Design review of a minibinder against a nucleotidyltransferase

A tyrosine stands at one edge of the binding site on this nucleotidyltransferase, beside a phenylalanine, on a mostly helical surface that mixes hydrophobic and charged side chains. A 64-residue minibinder meets this surface with two helices. All structures here are models, and the changes in binding are estimated from them without any experimental test.

Target sequence: MEFINKKEIKLNRKLSYIDKLVLNFVSILEKYVDYVIISGYISILFGRARATEDIDIFIKKIEEKEFSKLYEALDHGGFWCLNAEKVEEIFNYLQDGLAIRFARKKTSIPNFEIKFPKRAIDEETFGDSINVILSGGRIIISSLERQIAFKRYFLKSDKDIEDALHIEEILKINLIMIKLINLRK

Starting binder sequence: SREAEIQLALERLSETVRKAYRRAGGDKKEIDEVYQYLKAVLQGLFPEISDAEVRRLFDAVIAQ

This is the structural model for those sequences.
């Protein structure tokens, strides 16, 4: 793991099946909307030995016309929506503040849970997001600080607290490395 | 030093906290969520930080 700067982390690991699936999905998604991966998968990405069935993603609000283009691209790309079949029904879930779920066709797990942010603190997710650089491309994730806060305050399961402890150790190392870089300048 | 680490963490958090506070627009529930965000991060990284210190840091950040 290499901290390139405040907003970039390089991971020098072999791509797993889940990494390749995420890269494929977000390569389609990013053509239509700003996105940030916000939970679950991030802990696995940083070395937690646990499974996830969901990859949670915030997207910036878009109108139904642009969403329809995204939906068609995801369908063409081999993904299907678990919530509904008609694009306008699917979009209504997003407008109602609910998540929509996409999976690889002929499967239902893992799935990508997509939603619009609701809370003022969640709206800022896009401004403080970080890039993770993998051998197969890059993905955009929520900040390590946000991961800590979300797991400790909003979720609070035993698994979430363990994830937070791991992320806190990573973040402390990053703070030390930034301090050393600044001293050398 | 531990105090220097706290200041670096606060510098990473300050812009997000201020922007979220402004977006909350006086809504007490949303302001509390911004406060709890800062508290959870600071006390997660530095368990010795008191609630009173988190409050002082929060007030300082939103006053910018």
């Amino acid at each position: 793991m290499e901290f390139i700067n405040k907003k970039e982390i390089k991971l020098n690991r072999k791509l797993s099946y889940i990494d390749k699936l995420v890269l494929n999905f977000v390569s389609i998604l990013e053509k239509y909307v700003d996105y940030v991966i916000i939970s679950g998968y991030i802990s696995i990405l940083f070395g937690r030995a646990r499974a996830t069935e969901d990859i949670d993603i915030f997207i910036k609000k878009i109108e139904e016309k642009e969403f329809s283009k995204l939906y068609e691209a995801l369908d063409h790309g081999g993904f299907w929506c678990l919530n509904a079949e008609k694009v306008e029904e699917i979009f209504n879930y997003l407008q109602d503040g609910l998540a929509i779920r996409f999976a690889r066709k002929k499967t239902s797990i893992p799935n990508f849970e997509i939603k619009f942010p609701k809370r003022a603190i969640d709206e800022e997710t896009f401004g403080d997001s970080i890039n993770v650089i993998l051998s197969g491309g890059r993905i955009i994730i929520s900040s390590l600080e946000r991961q800590i806060a979300f797991k400790r305050y909003f979720l609070k399961s035993d698994k979430d607290i363990e994830d937070a402890l791991h992320i806190e150790e990573i973040l402390k190392i990053n703070l030390i490395m930034i301090k050393l870089i600044n001293l050398r300048k | 030093s531990r105090e220097a680490e706290i200041q670096l963490a606060l510098e990473r958090l300050s812009e997000t906290v201020r922007k979220a506070y402004r977006r909350a627009g006086g809504d007490k529930k949303e302001i509390d969520e911004v406060y709890q965000y800062l508290k959870a991060v600071l006390q997660g990284l530095f368990p010795e930080i008191s609630d009173a210190e988190v409050r002082r840091l929060f007030d300082a950040v939103i006053a910018q």

The first variant makes the replacement Y37P in the binder's second helix, where the tyrosine rests against the target's I121, R146 and A149. Computed binding goes down sharply. No reliable pose emerges, probably because proline both removes the ring and disrupts the helix.

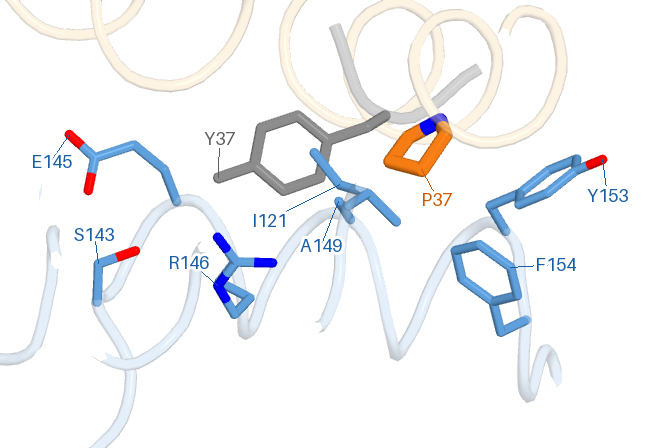
Y37P is overlaid on the earlier pose near target I121, R146 and A149, with the old side chain gray, the new one orange and target residues blue. Dashes in these pictures mark polar contacts in a single prediction; the text counts only contacts that most of the models share.

R2E changes an arginine in the first helix that has no lasting contact with the target. The variant is far superior by the score and becomes the running best. The glutamate only grazes target K172, but binder E5, R12 and D32's neighbor E33 gain contacts with target K179, L171 and F154, respectively. Removing a positive charge near the target's lysines may relieve repulsion.

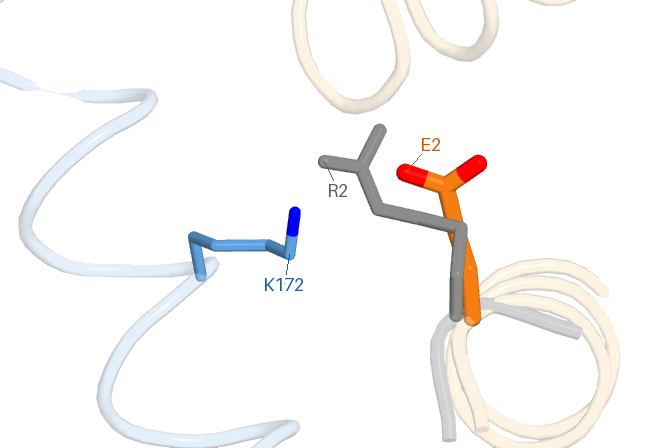
R2E is shown with target K172.

L8E replaces a first-helix leucine that lies against target I178 and K179. It is expected to reduce affinity greatly. The binder can no longer be placed with confidence, which suggests that a carboxylate cannot stand in for leucine's nonpolar packing, even beside a lysine.

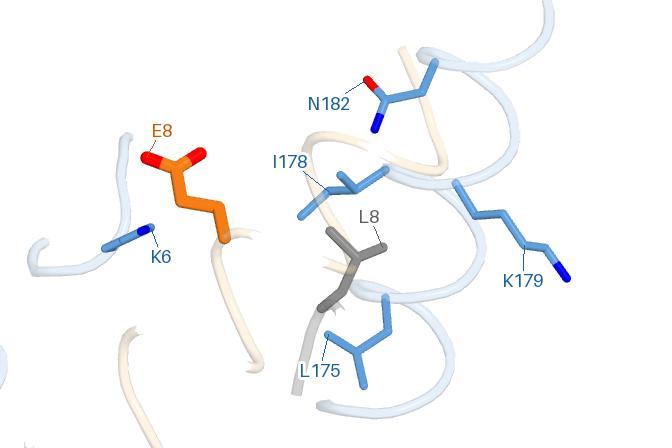
L8E is overlaid on the earlier pose near target L175, I178 and K179.

E2D shortens the glutamate that brushes target K172. Computed binding is about level, and the binder keeps E2. The aspartate has no consistent partner, and binder Y37 loses a contact with target F150. Since either acid serves, charge probably matters more here than a particular contact.

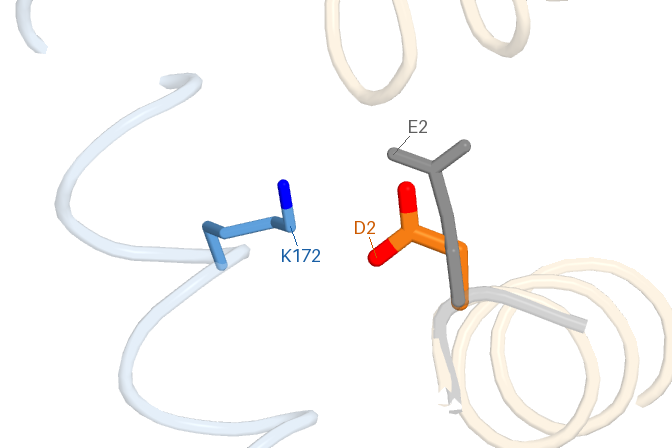
E2D is shown with target K172.

D32E and E33D come together in the second helix, where D32 skims target Y153 and E33 forms a salt bridge with target R119 and touches F154. The pair is superior by the score and is carried forward. E32 still only skims Y153, while D33 hydrogen-bonds to it and retains the F154 contact; binder E30 now meets R119. The shorter acid may fit better at 33, and glutamate favors a helix at 32, but their contributions cannot be separated.

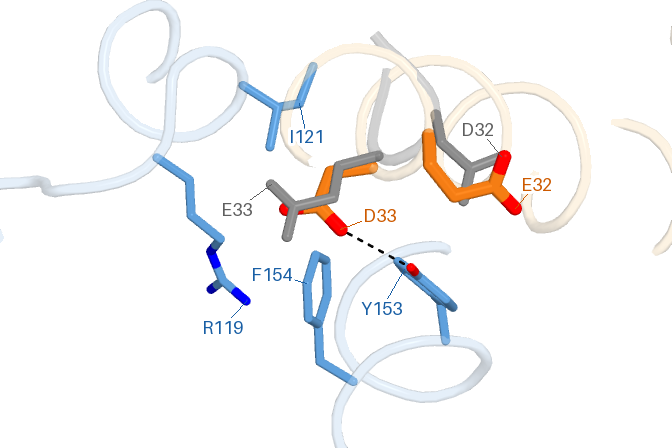
D32E and E33D are shown with target R119, I121, Y153 and F154.

E5A and R23E alter two first-helix residues: E5 pairs with target K179, and R23 pairs with target E124 while resting on A120 and E123. Computed binding goes down steeply. A5 just reaches target L175, E23 retains only A120, and binder Y37 loses a hydrogen bond to the backbone of target R146. Losing both salt bridges and placing an acid near target acids are likely causes, though neither replacement is tested alone.

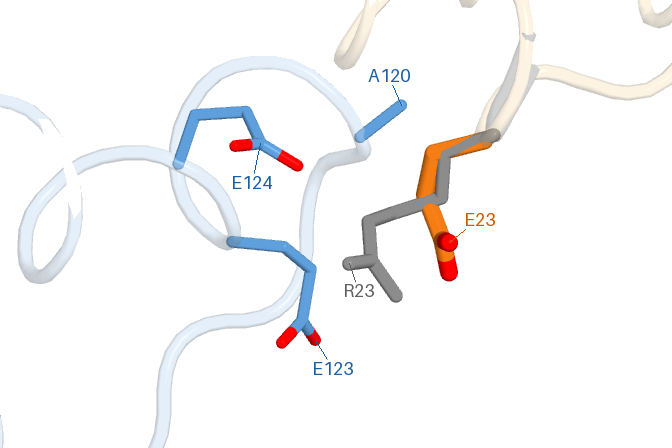
R23E is shown with target A120, E123 and E124.

Y37R replaces the tyrosine that contacts target I121, R146 and A149 and hydrogen-bonds to the R146 backbone. The result is far inferior by the score, with no dependable pose. Arginine lacks the aromatic ring and would bring positive charge close to R146, either of which could explain the drop.

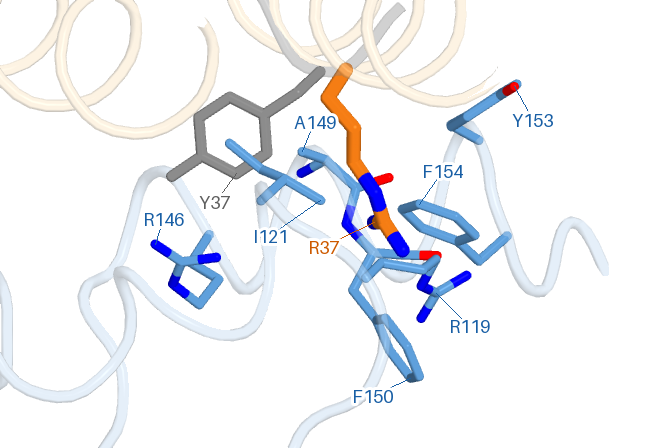
Y37R is overlaid on the earlier pose near target I121, R146, A149 and F150.

Y37I changes the same tyrosine, together with V41M at a valine one turn along that touches target E145 and A149. The pair is expected to reduce affinity severely, and the binder's placement becomes uncertain. Isoleucine offers neither tyrosine's reach nor its hydroxyl, although crowding by the longer methionine could also be responsible.

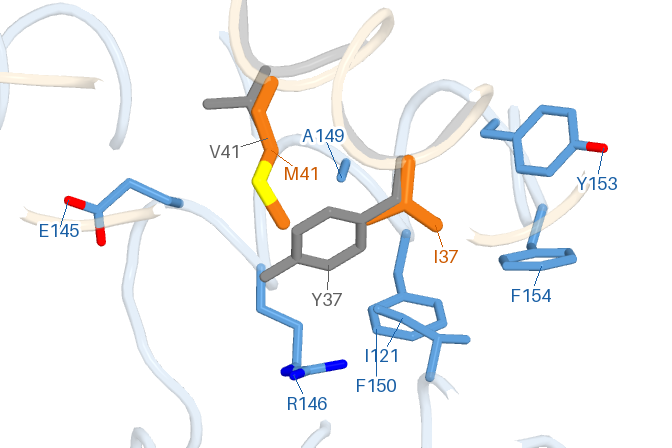
Y37I and V41M are shown with target I121, E145, R146 and A149.

Q36W puts tryptophan in place of a second-helix glutamine lying against target Y153. Computed binding goes down by a wide margin. The tryptophan still meets Y153, but despite new contacts elsewhere, binder A4 and E5 lose target K179, salt bridge included. The bulky ring may shift how the whole binder sits.

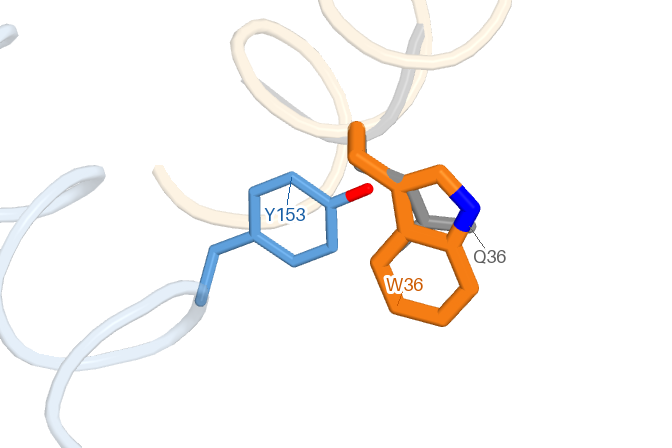
Q36W is shown with target Y153.

E32G removes a side chain that makes only glancing contact with target Y153. By the score, the variant is inferior. Glycine has no stable contact, binder A4 and E5 stop packing against target K179, and binder R12 gains a hydrogen bond to target N174. With so little direct contact at stake, a less stable helix is a plausible cause.

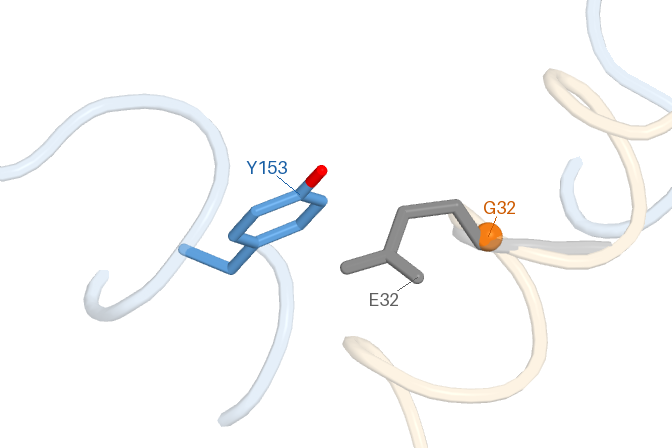
E32G is shown with target Y153.

A9I and Q36E change a first-helix alanine just within reach of target L175 and the glutamate against target Y153. Predicted affinity is essentially unchanged, so neither is kept. I9 settles against target L171 and L175, and E36 stays on Y153, but binder A4 and E5 lose target K179. The gains and losses may cancel.

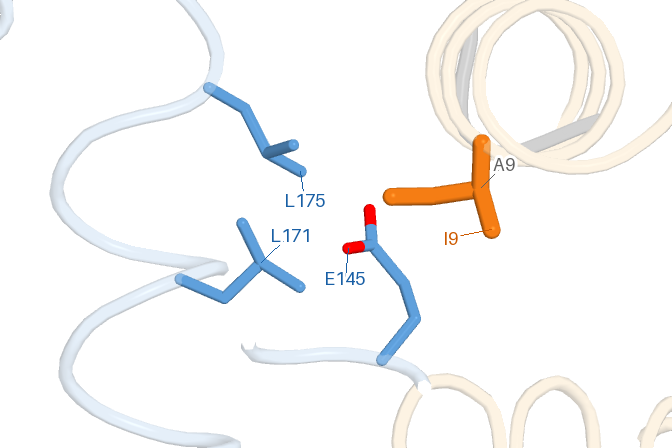
A9I is shown with target E145, L171 and L175.

A40G removes the methyl group by which this second-helix residue rests on target A149. Computed binding goes down. Glycine only grazes target I148, A149 and R152, and binder D33 loses its hydrogen bond to Y153, though other contacts form. Looser packing and a more flexible helix probably outweigh those additions.

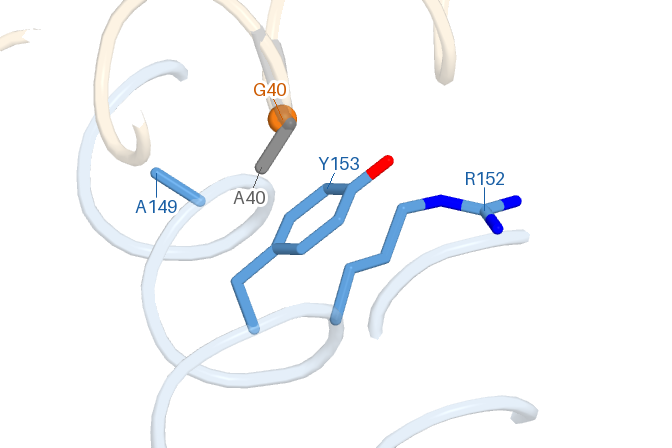
A40G is shown with target A149, R152 and Y153.

L38M replaces a second-helix leucine with no regular target contact. It is expected to enhance affinity and joins the running best. The methionine has no target partner either, but binder T16 now packs against target D128, and binder D33 adds a salt bridge to target R119. An adjustment of the binder's internal packing is possible; direct contacts do not explain the gain.

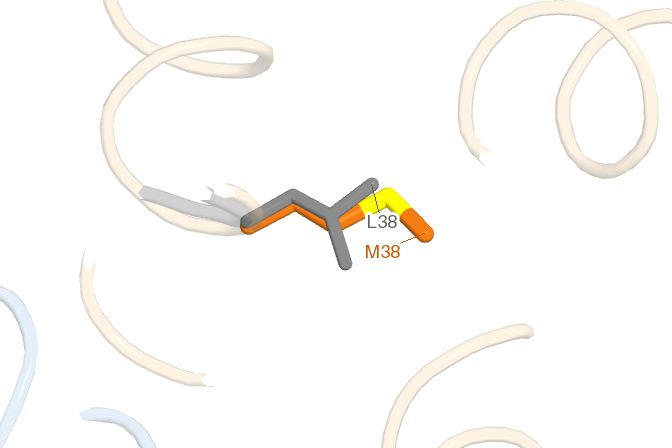
L38M is shown with no target residue near enough to draw.

D33L replaces the aspartate that pairs with target R119, hydrogen-bonds to Y153 and touches F154. The two designs are comparable by the score, and D33 stays. Leucine lies against R119 and F154, so nonpolar packing apparently makes up for the lost polar bonds.

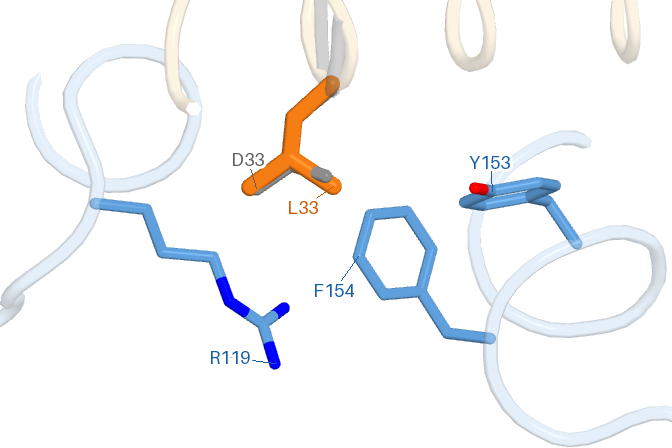
D33L is shown with target R119, Y153 and F154.

D33V changes that aspartate again, alongside A40I at the alanine facing target A149. This variant is far inferior by the score and yields no trustworthy pose. Since leucine is tolerated at 33, crowding at 40 is the likelier cause, but valine's lower helix propensity may contribute.

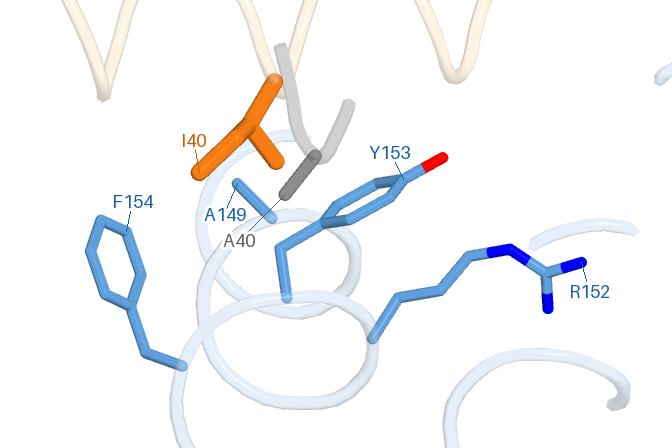
A40I is shown with target A149, R152, Y153 and F154.

K19N and G44K replace a first-helix lysine against target E124 and a second-helix glycine that lightly contacts target R152 and E168. Computed binding goes down heavily, with no convincing pose. A lysine at 44 may lack room or repel R152, and asparagine at 19 gives up a charge complementary to E124; either could be the cause.

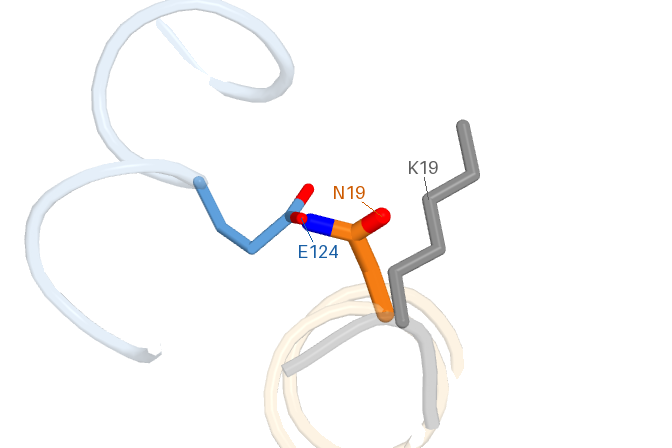
K19N is overlaid on the earlier pose near target E124.

The best design overall carries R2E, D32E, E33D and L38M. It is far superior to the start by the score, and its interface is predicted with confidence.

Final binder sequence: SEEAEIQLALERLSETVRKAYRRAGGDKKEIEDVYQYMKAVLQGLFPEISDAEVRRLFDAVIAQ

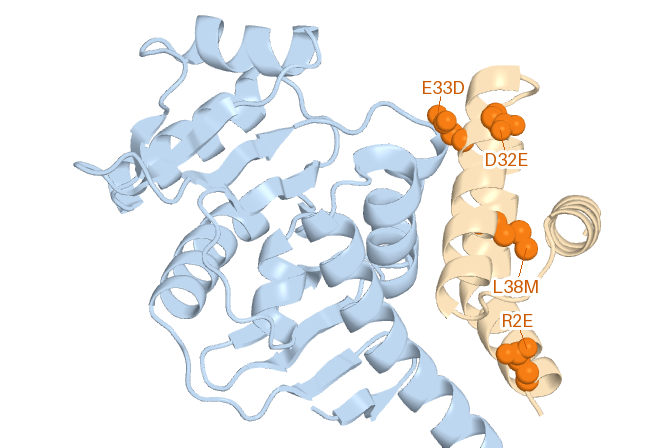
The final complex is shown with the target pale blue, the binder pale orange and the side chains that differ from the start as orange spheres.

The predictions favor a binder with closely fitted nonpolar contacts flanked by complementary charges. On its second helix, that means tyrosine at 37, packed among target I121, R146, A149 and F150 and hydrogen-bonded to the R146 backbone, with alanine at 40 and valine at 41 over target A149. Position 33 accepts aspartate or leucine beside target R119 and F154. With little or no direct contact, glutamate is favored at 32 and methionine at 38.

On the binder's first helix, the models favor leucine at 8 against target L175, I178 and K179, and an acid at 2. Binder E5, R12 and R23 form salt bridges with target K179, E145 and E124, respectively, although their individual worth is not isolated. The predictions argue against proline or arginine at 37, glutamate at 8, tryptophan at 36 and glycine at 32 or 40. Larger side chains at 40, 41 and 44, isoleucine at 37, and loss of the original charges at 5, 19 and 23 also look unfavorable, but that evidence comes only from paired replacements.